The starting design is an antibody Fv set against the large ribosomal subunit protein bL21 from Spirochaetota.

Target: MYTICEIKGKQYQIEEGKEYRVDFLNLDKDSEVVINEILLLRSDNGEVKVGMPFISSAKVHLKVVEPLYKDKKVYAFKYKRRKGYRKLKGHRQKYSVIKVEKIEI

Starting design: VH: QVQLPESGPRLVKPSETLSLTCSVSGESISSGGVMWTWIRQHPGKGLEWIGNIYSDGDTQYSPSLKTRLTISIDTSKNQFYLRLNSATAADTAVYYCARVRLERPERGLYSPIIDVWGQGTTVTVSS VL: DIVMTQSPLSLPVTPGEPASISCRSSQSVRHSEGKNYLDWYLQKPGQSPQLLIYLASYRFSGVPDRFSGSGSGTYFTLKISRVEAEDVGVYYCMQAIQLPPTFGQGTKVEIK

Here is the predicted structure of the unmutated complex.
């Protein structure tokens, strides 16, 4: 069983029982999160439903496994006009690792 | 190419039932990942959503029509239907069937869209 | 229900000139920090509606790039950079953030 759901403004394709990196949630380890923003639901029997935009009967139960995970440095490209001069700045994208505990129909 | 012709009586008397058929061609009505939809357009007015149905018979209805409205599906005939009881002059409209599917314009971005419309059928509710 | 209000309701245009249509919603059609579930449809004379723009700004397949959408939250704009004769018809915005989805009243675009 899998779904396309919206978590903190971004959309993810997720499966029951699996772990995913999502944008940083600012929640403690073992926090439970209920997602109601379900755009697509595929049942184990292959049946697929689409929301408009969300399937009102569906919920996803998440558990925070790792509250903060930092990716490798990503440089933000900045253009500063001083005779063609450009400067790079370091940045590390923050994530939370969540486990999909249950997709409730 | 998917087509959604609507059919049914063009004239309905007040208090009688408005009944329409949408015949889906070019794909199976049971194909997953879509939702089948009725939408109407009143004379001189805009569009109004009526309701949706999935291939398993699950439905969603406009709150303003819910008490008079039945949408049904027959997967063996590749058709879905609209029934609106107790018709009044306010139900005079062009009726469209349509398909909603999930569009993916870029990786990690999804949106439901109404991507296919029938040609429309005019129903007049009059004595 | 979310009320969608379009302006203008009638828009006479000269071919080759730009056109702009606005759509305002009574509630935000922006989901949290994410997407604006606002679509634009064109109904050409004698035809069914056809999708132009979805998610406020994405052009549907086959829609010419002279059409563009913008806006966020409660206020949205559809622009035609250079109107062609085939662009006449009634333009509708529709919110798709919640049931029931609701349409604006329509903007009739016609050659003057």
């Amino acid at each position: 069983m899998y779904t396309i759901c919206e978590i903190k403004g971004k959309q993810y394709q997720i499966e029951e029982g699996k772990e995913y990196r999502v944008d940083f949630l600012n929640l403690d380890k073992d926090s439970e999160v209920v997602i109601n923003e379900i755009l697509l639901l595929r049942s184990d029997n292959g049946e697929v439903k689409v929301g408009m935009p969300f399937i009102s009967s569906a919920k996803v139960h998440l558990k925070v496994v790792e509250p903060l995970y930092k990716d490798k440095k990503v440089y933000a490209f900045k253009y500063k006009r001083r005779k063609g001069y450009r400067k790079l700045k370091g940045h590390r994208q923050k994530y939370s690792v969540i486990k999909v505990e249950k997709i409730e129909i | 190419q998917v087509q959604l012709p609507e059919s049914g009586p063009r004239l309905v008397k007040p208090s009688e039932t408005l009944s329409l058929t949408c015949s889906v061609s070019g794909e199976s009505i049971s194909s997953g990942g879509v939702m089948w939809t009725w939408i109407r357009q009143h004379p001189g007015k805009g569009l109004e959503w009526i309701g949706n149905i999935y291939s398993d018979g699950d439905t969603q209805y406009s709150p303003s029509l819910k008490t008079r409205l039945t949408i049904s599906i027959d997967t063996s005939k590749n058709q879905f239907y609209l029934r609106l009881n107790s018709a009044t002059a306010a139900d005079t409209a062009v009726y469209y069937c349509a398909r909603v599917r999930l569009e993916r314009p870029e990786r990690g971005l999804y949106s439901p869209i109404i991507d296919v419309w029938g040609q429309g059928t005019t129903v007049t509710v009059s004595s | 229900d979310i009320v969608m209000t379009q302006s203008p309701l009638s828009l006479p245009v000269t071919p080759g000139e730009p056109a702009s249509i606005s759509c305002r919603s009574s509630q935000s059609v922006r989901h949290s920090e994410g997407k604006n579930y606002l679509d634009w449809y064109l109904q050409k004379p004698g035809q069914s509606p056809q999708l132009l723009i979805y998610l406020a700004s994405y052009r549907f397949s086959g829609v010419p790039d002279r059409f563009s959408g913008s806006g966020s939250g409660t206020y949205f704009t559809l622009k035609i950079s250079r109107v062609e004769a085939e662009d006449v018809g009634v333009y509708y915005c529709m919110q798709a953030i919640q049931l029931p989805p609701t349409f604006g009243q329509g903007t009739k675009v016609e050659i003057k």

All structures and effects on binding here are a prediction model's presumably reasonable guesses, not measurements. Numbering is sequential along each chain, and residues without a heavy-chain or light-chain label are the target's.

Target M52 sits among heavy-chain M35, V100, P112 and I114 and light-chain M94 and P101. Along the preceding strand, heavy-chain G33 and Y54 hydrogen-bond to the backbone of V48 and V50 respectively, while heavy-chain D56 and D58 form salt bridges with K49. From CDR-H3, heavy-chain L102 covers L39, L40 and V50, and heavy-chain Y110 rests on I4 and Q11. Light-chain H31 and Y37 hydrogen-bond to E6.

Each mutant is built from, and compared with, the best design so far, called the reference.

## Mutant 1: heavy-chain Y54M

The swap Y54M in heavy-chain CDR-H2 is predicted to impair binding. Tyrosine lies against K49 and V50 and hydrogen-bonds to the V50 backbone, whereas methionine keeps only the K49 contact. Heavy-chain Y110 also loses its packing against Q11. Giving up these contacts with nothing in return probably explains the decline, and the reference stays.

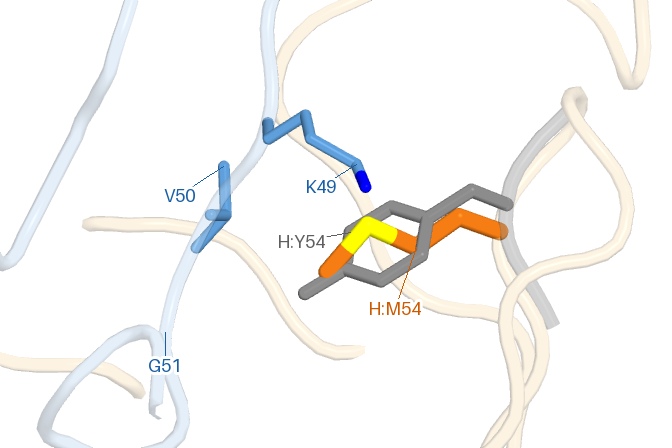
Heavy-chain Y54M beside target K49, V50 and G51, with the old side chain gray, the new one orange and target residues blue. Each close-up shows one of several predicted models, with close polar atoms joined by dashes; the text goes by what most predictions agree on, which may be fewer bonds.

## Mutant 2: light-chain P101L

With light-chain P101L, in CDR-L3, the modelled interface improves. Both residues touch M52, so the partner is unchanged, but the longer, more flexible leucine may fit better around the nonpolar methionine. This mutant becomes the reference.

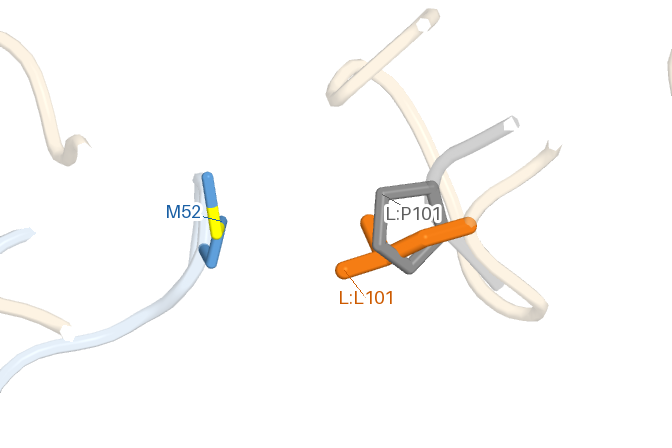
Light-chain P101L beside target M52.

## Mutant 3: heavy-chain P112E

Heavy-chain P112E is predicted to impair binding severely. The CDR-H3 proline lies against G51 and M52, but the mutant cannot be placed reliably on the target, so its contacts are unknown. Plausibly, glutamate both loosens the loop and brings a charge into a nonpolar spot. The swap is dropped.

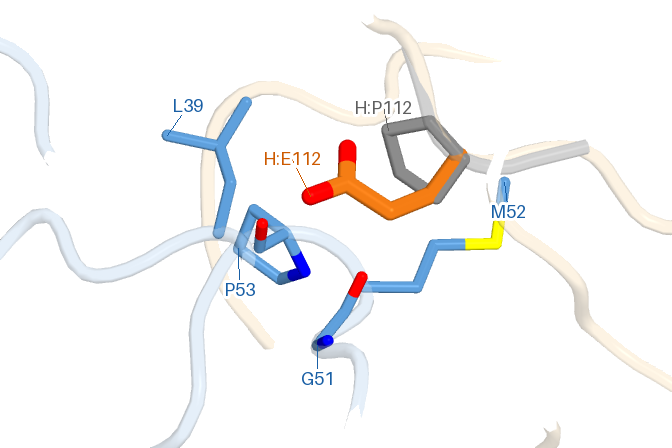
Heavy-chain P112E with target L39, G51, M52 and P53.

## Mutant 4: light-chain A96H

Light-chain A96H improves the modelled interface. Alanine at this CDR-L3 position only grazes M52 and P53, while histidine reaches far enough to pack against M52, the likely source of the gain. Elsewhere, heavy-chain D56 is no longer close to the like-charged E47, and heavy-chain L102 loses contact with L39. Histidine is carried forward.

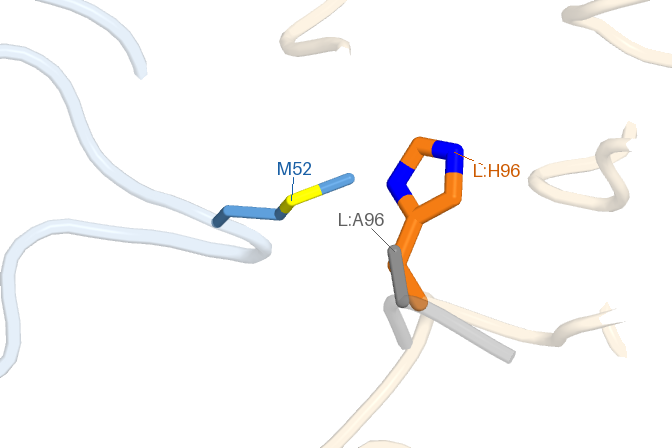
Light-chain A96H next to target M52.

## Mutant 5: heavy-chain G32A, Y54S and P105A

Together, heavy-chain G32A, Y54S and P105A are predicted to improve binding. In CDR-H1, heavy-chain A32 settles against V48, which glycine hardly reaches. Heavy-chain S54 gives up the V50 hydrogen bond and only brushes K49 and V50, while heavy-chain position 105 has no lasting contact before or after.

Heavy-chain N52 gains a hydrogen bond to the M52 backbone. The new contacts may offset the loss of tyrosine, a compensation mutant 1 lacks, though no single swap can be credited. All three enter the reference.

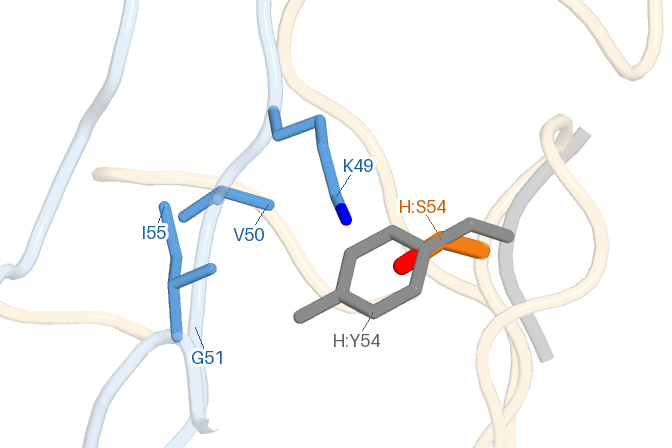
Heavy-chain Y54S with target K49, V50, G51 and I55.

## Mutant 6: light-chain L101I

After light-chain L101I, predicted binding is about the same. Isoleucine meets M52 as leucine does, suggesting that either branching pattern suits a nonpolar side chain of this size. The reference keeps leucine.

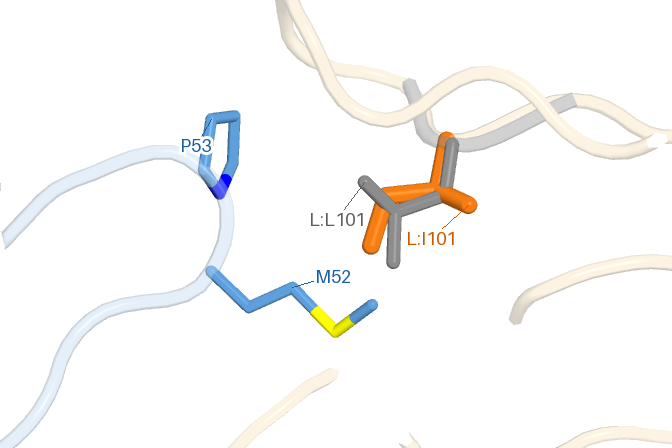
Light-chain L101I near target M52 and P53.

## Mutant 7: heavy-chain S31R

Heavy-chain S31R leaves the modelled interface essentially unchanged. Neither residue makes a consistent target contact from this CDR-H1 position, so the added charge apparently finds no partner. Serine stays.

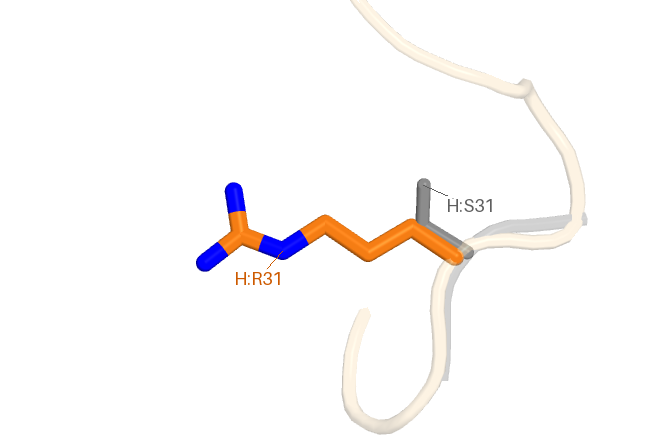
Heavy-chain S31R, with no target residue close enough to draw.

## Mutant 8: heavy-chain G108L

The CDR-H3 swap heavy-chain G108L makes little difference to predicted binding. Like glycine, leucine only skims Q11 and Q13, and these polar residues presumably offer a hydrophobic side chain little. The swap is not kept.

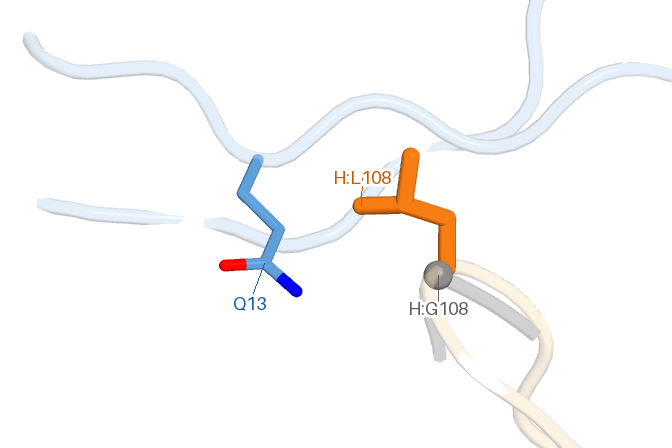
Heavy-chain G108L near target Q13.

## Mutant 9: heavy-chain L102P

With heavy-chain L102P, the modelled interface holds steady. Proline preserves the packing against L40 and V50, and light-chain Y37 picks up a contact with L39. This hydrophobic patch seems to accept either nonpolar residue. Leucine remains in the reference.

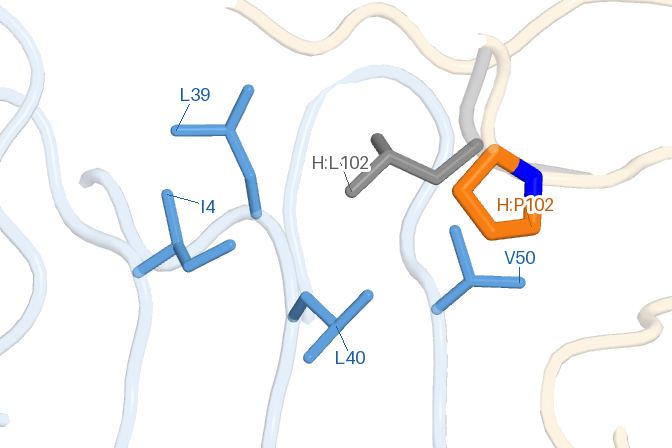
Heavy-chain L102P among target I4, L39, L40 and V50.

## Mutant 10: heavy-chain V100N and L102Y, light-chain Y37F

When heavy-chain V100N and L102Y are combined with light-chain Y37F, the modelled interface deteriorates sharply. In the reference, the valine touches M52, the leucine covers L40 and V50, and the light-chain tyrosine hydrogen-bonds to E6 and Q11.

No trustworthy arrangement emerges for the mutant, and any of the swaps could be responsible. Asparagine puts a polar group beside methionine, tyrosine may crowd the leucine's site, and phenylalanine has no hydroxyl for hydrogen bonding. None is kept.

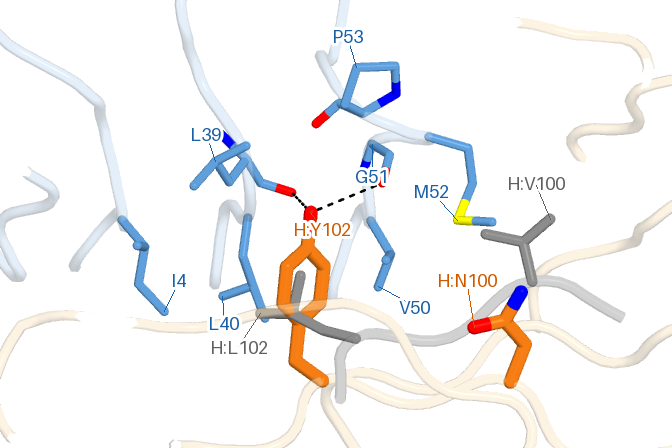
Heavy-chain L102Y and V100N with target residues including L39, L40, V50 and M52.

## Mutant 11: heavy-chain Y110G

Heavy-chain Y110G is predicted to impair binding greatly. Glycine retains the backbone hydrogen bond to Q11 but loses the packing against I4 and the hydrogen bond to Q13. Heavy-chain L102 also lets go of V50, and a new hydrogen bond from light-chain H31 to E37 does not make up the difference. The tyrosine side chain probably anchors CDR-H3, which glycine may also make floppier. The reference is unchanged.

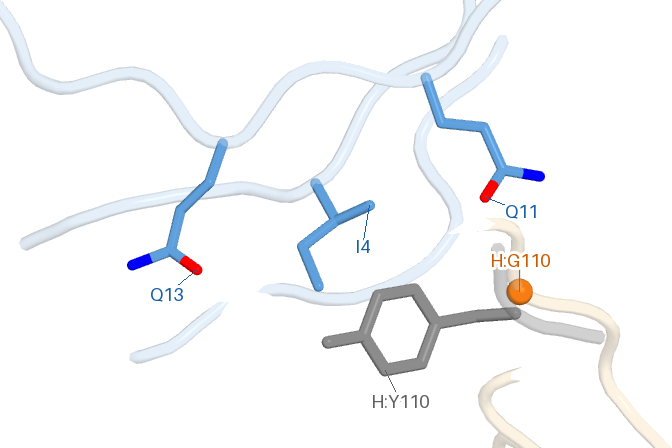
Heavy-chain Y110G facing target I4, Q11 and Q13.

## Mutant 12: heavy-chain Q60D and L109Q, light-chain K35W

This mutant carries heavy-chain Q60D and L109Q plus light-chain K35W, and its modelled interface deteriorates badly. Heavy-chain position 60 trades a hydrogen bond to the F54 backbone for one to S56. Heavy-chain Q109 packs against Q11, which leucine only grazes. Light-chain W35 brushes E6 and G9, much as lysine brushes G9.

Light-chain H31 also gains a hydrogen bond to E37, and light-chain Y37 a contact with F54. The lost backbone bond may matter, but the contacts do not explain so large a decline. All three swaps are discarded.

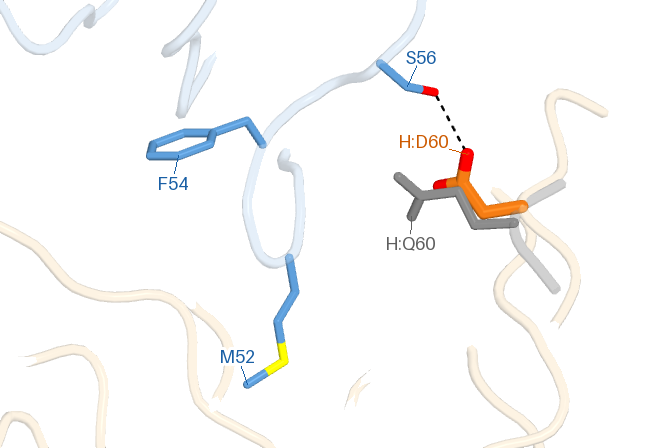
Heavy-chain Q60D with target M52, F54 and S56.

## Mutant 13: light-chain E33A, H96R and I97F

Light-chain E33A, H96R and I97F are jointly predicted to impair binding. Alanine sits more snugly on G9 than glutamate does, and arginine keeps histidine's contact with M52. Phenylalanine skims only P53, where isoleucine skims F54 too.

Meanwhile, light-chain H31 loses its hydrogen bond to E6 and its packing against E37. This indirect loss may drive the result, though it cannot be traced to one swap. The reference stands.

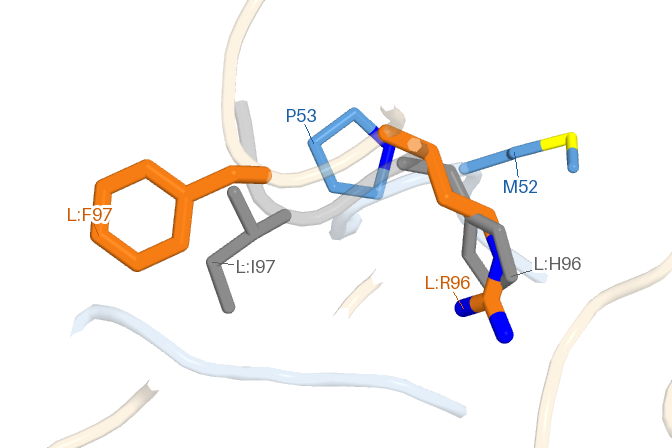
Light-chain H96R and I97F beside target M52 and P53.

## Mutant 14: heavy-chain I113V

Predicted binding hardly moves with heavy-chain I113V. Both side chains make only glancing contact with M52, so trimming a carbon from this CDR-H3 residue likely costs little. Isoleucine is retained.

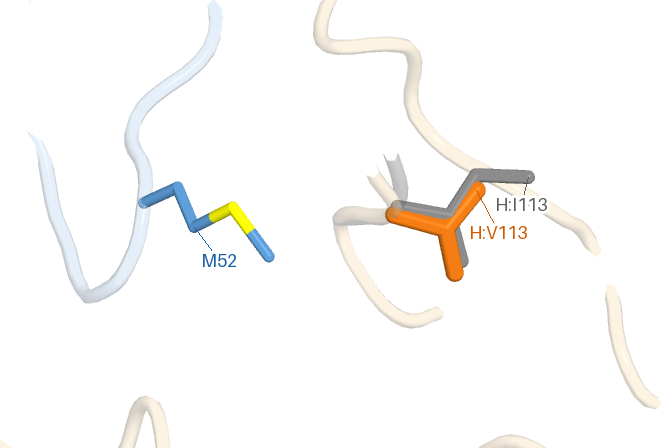
Heavy-chain I113V near target M52.

## Mutant 15: light-chain H96A

On restoring alanine with light-chain H96A, the modelled interface deteriorates. Packing against M52 shrinks to a faint touch on M52 and P53, although heavy-chain L102 regains L39. This mirrors mutant 4 and supports the inference that reaching M52 from here is useful. Histidine stays.

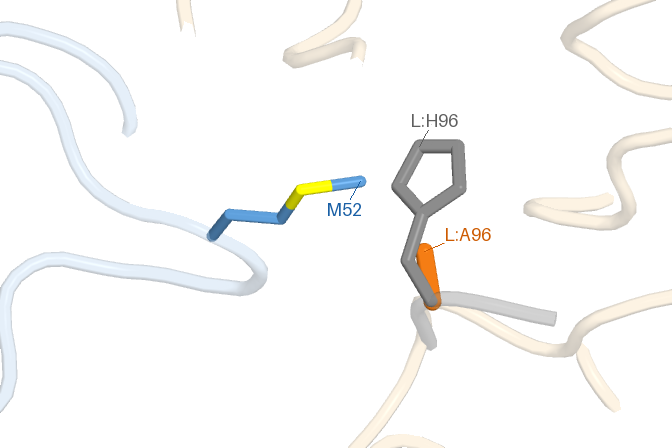
Light-chain H96A next to target M52.

## Mutant 16: heavy-chain I114E

Heavy-chain I114E has no clear effect on predicted binding. Glutamate lies against M52 as isoleucine does, perhaps using its methylene groups while the charge points toward solvent. The contrast with heavy-chain P112E suggests that positions around M52 differ in their tolerance of charge. The swap is not adopted.

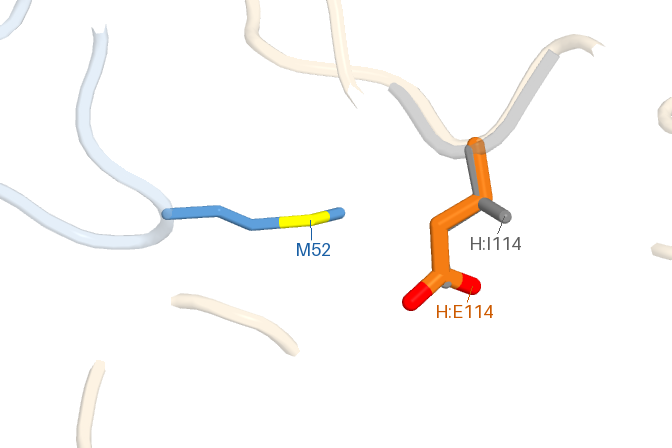
Heavy-chain I114E beside target M52.

## The resulting design

The best design overall is mutant 5, which carries heavy-chain G32A, Y54S and P105A with light-chain A96H and P101L. It is predicted to bind far better than the starting design, and its interface is modelled with confidence.

Final design: VH: QVQLPESGPRLVKPSETLSLTCSVSGESISSAGVMWTWIRQHPGKGLEWIGNISSDGDTQYSPSLKTRLTISIDTSKNQFYLRLNSATAADTAVYYCARVRLERAERGLYSPIIDVWGQGTTVTVSS VL: DIVMTQSPLSLPVTPGEPASISCRSSQSVRHSEGKNYLDWYLQKPGQSPQLLIYLASYRFSGVPDRFSGSGSGTYFTLKISRVEAEDVGVYYCMQHIQLPLTFGQGTKVEIK

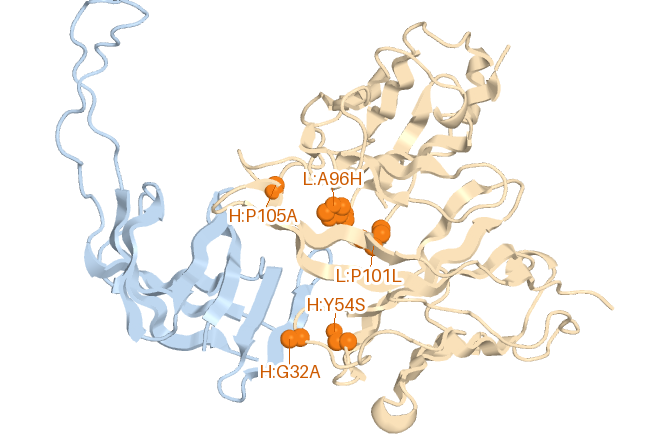
The whole final complex, with the target pale blue, the binder pale orange and side chains that differ from the start as orange spheres.

## What this target wants

The predictions favor close, mostly nonpolar packing around target M52, supplied by heavy-chain M35, V100 and P112, histidine at light-chain 96, and leucine or isoleucine at light-chain 101. The neighboring L40 and V50 patch takes leucine or proline at heavy-chain 102. Tyrosine at heavy-chain 110 offers both packing for I4 and a hydrogen bond for Q13.

The favored design surrounds this core with polar contacts. Heavy-chain G33, N52 and Q60 hydrogen-bond to the target backbone, acidic heavy-chain D56 and D58 pair with K49, and light-chain H31 and Y37 hydrogen-bond to E6. Heavy-chain A32, S54 and A105 are supported only as a set.

The predictions argue against glutamate at heavy-chain 112, glycine at heavy-chain 110, alanine at light-chain 96, and losing the contacts of heavy-chain Y54 without compensation. They show no reward for extra bulk at heavy-chain 31 or 108, and favor it where it packs against M52 from CDR-L3.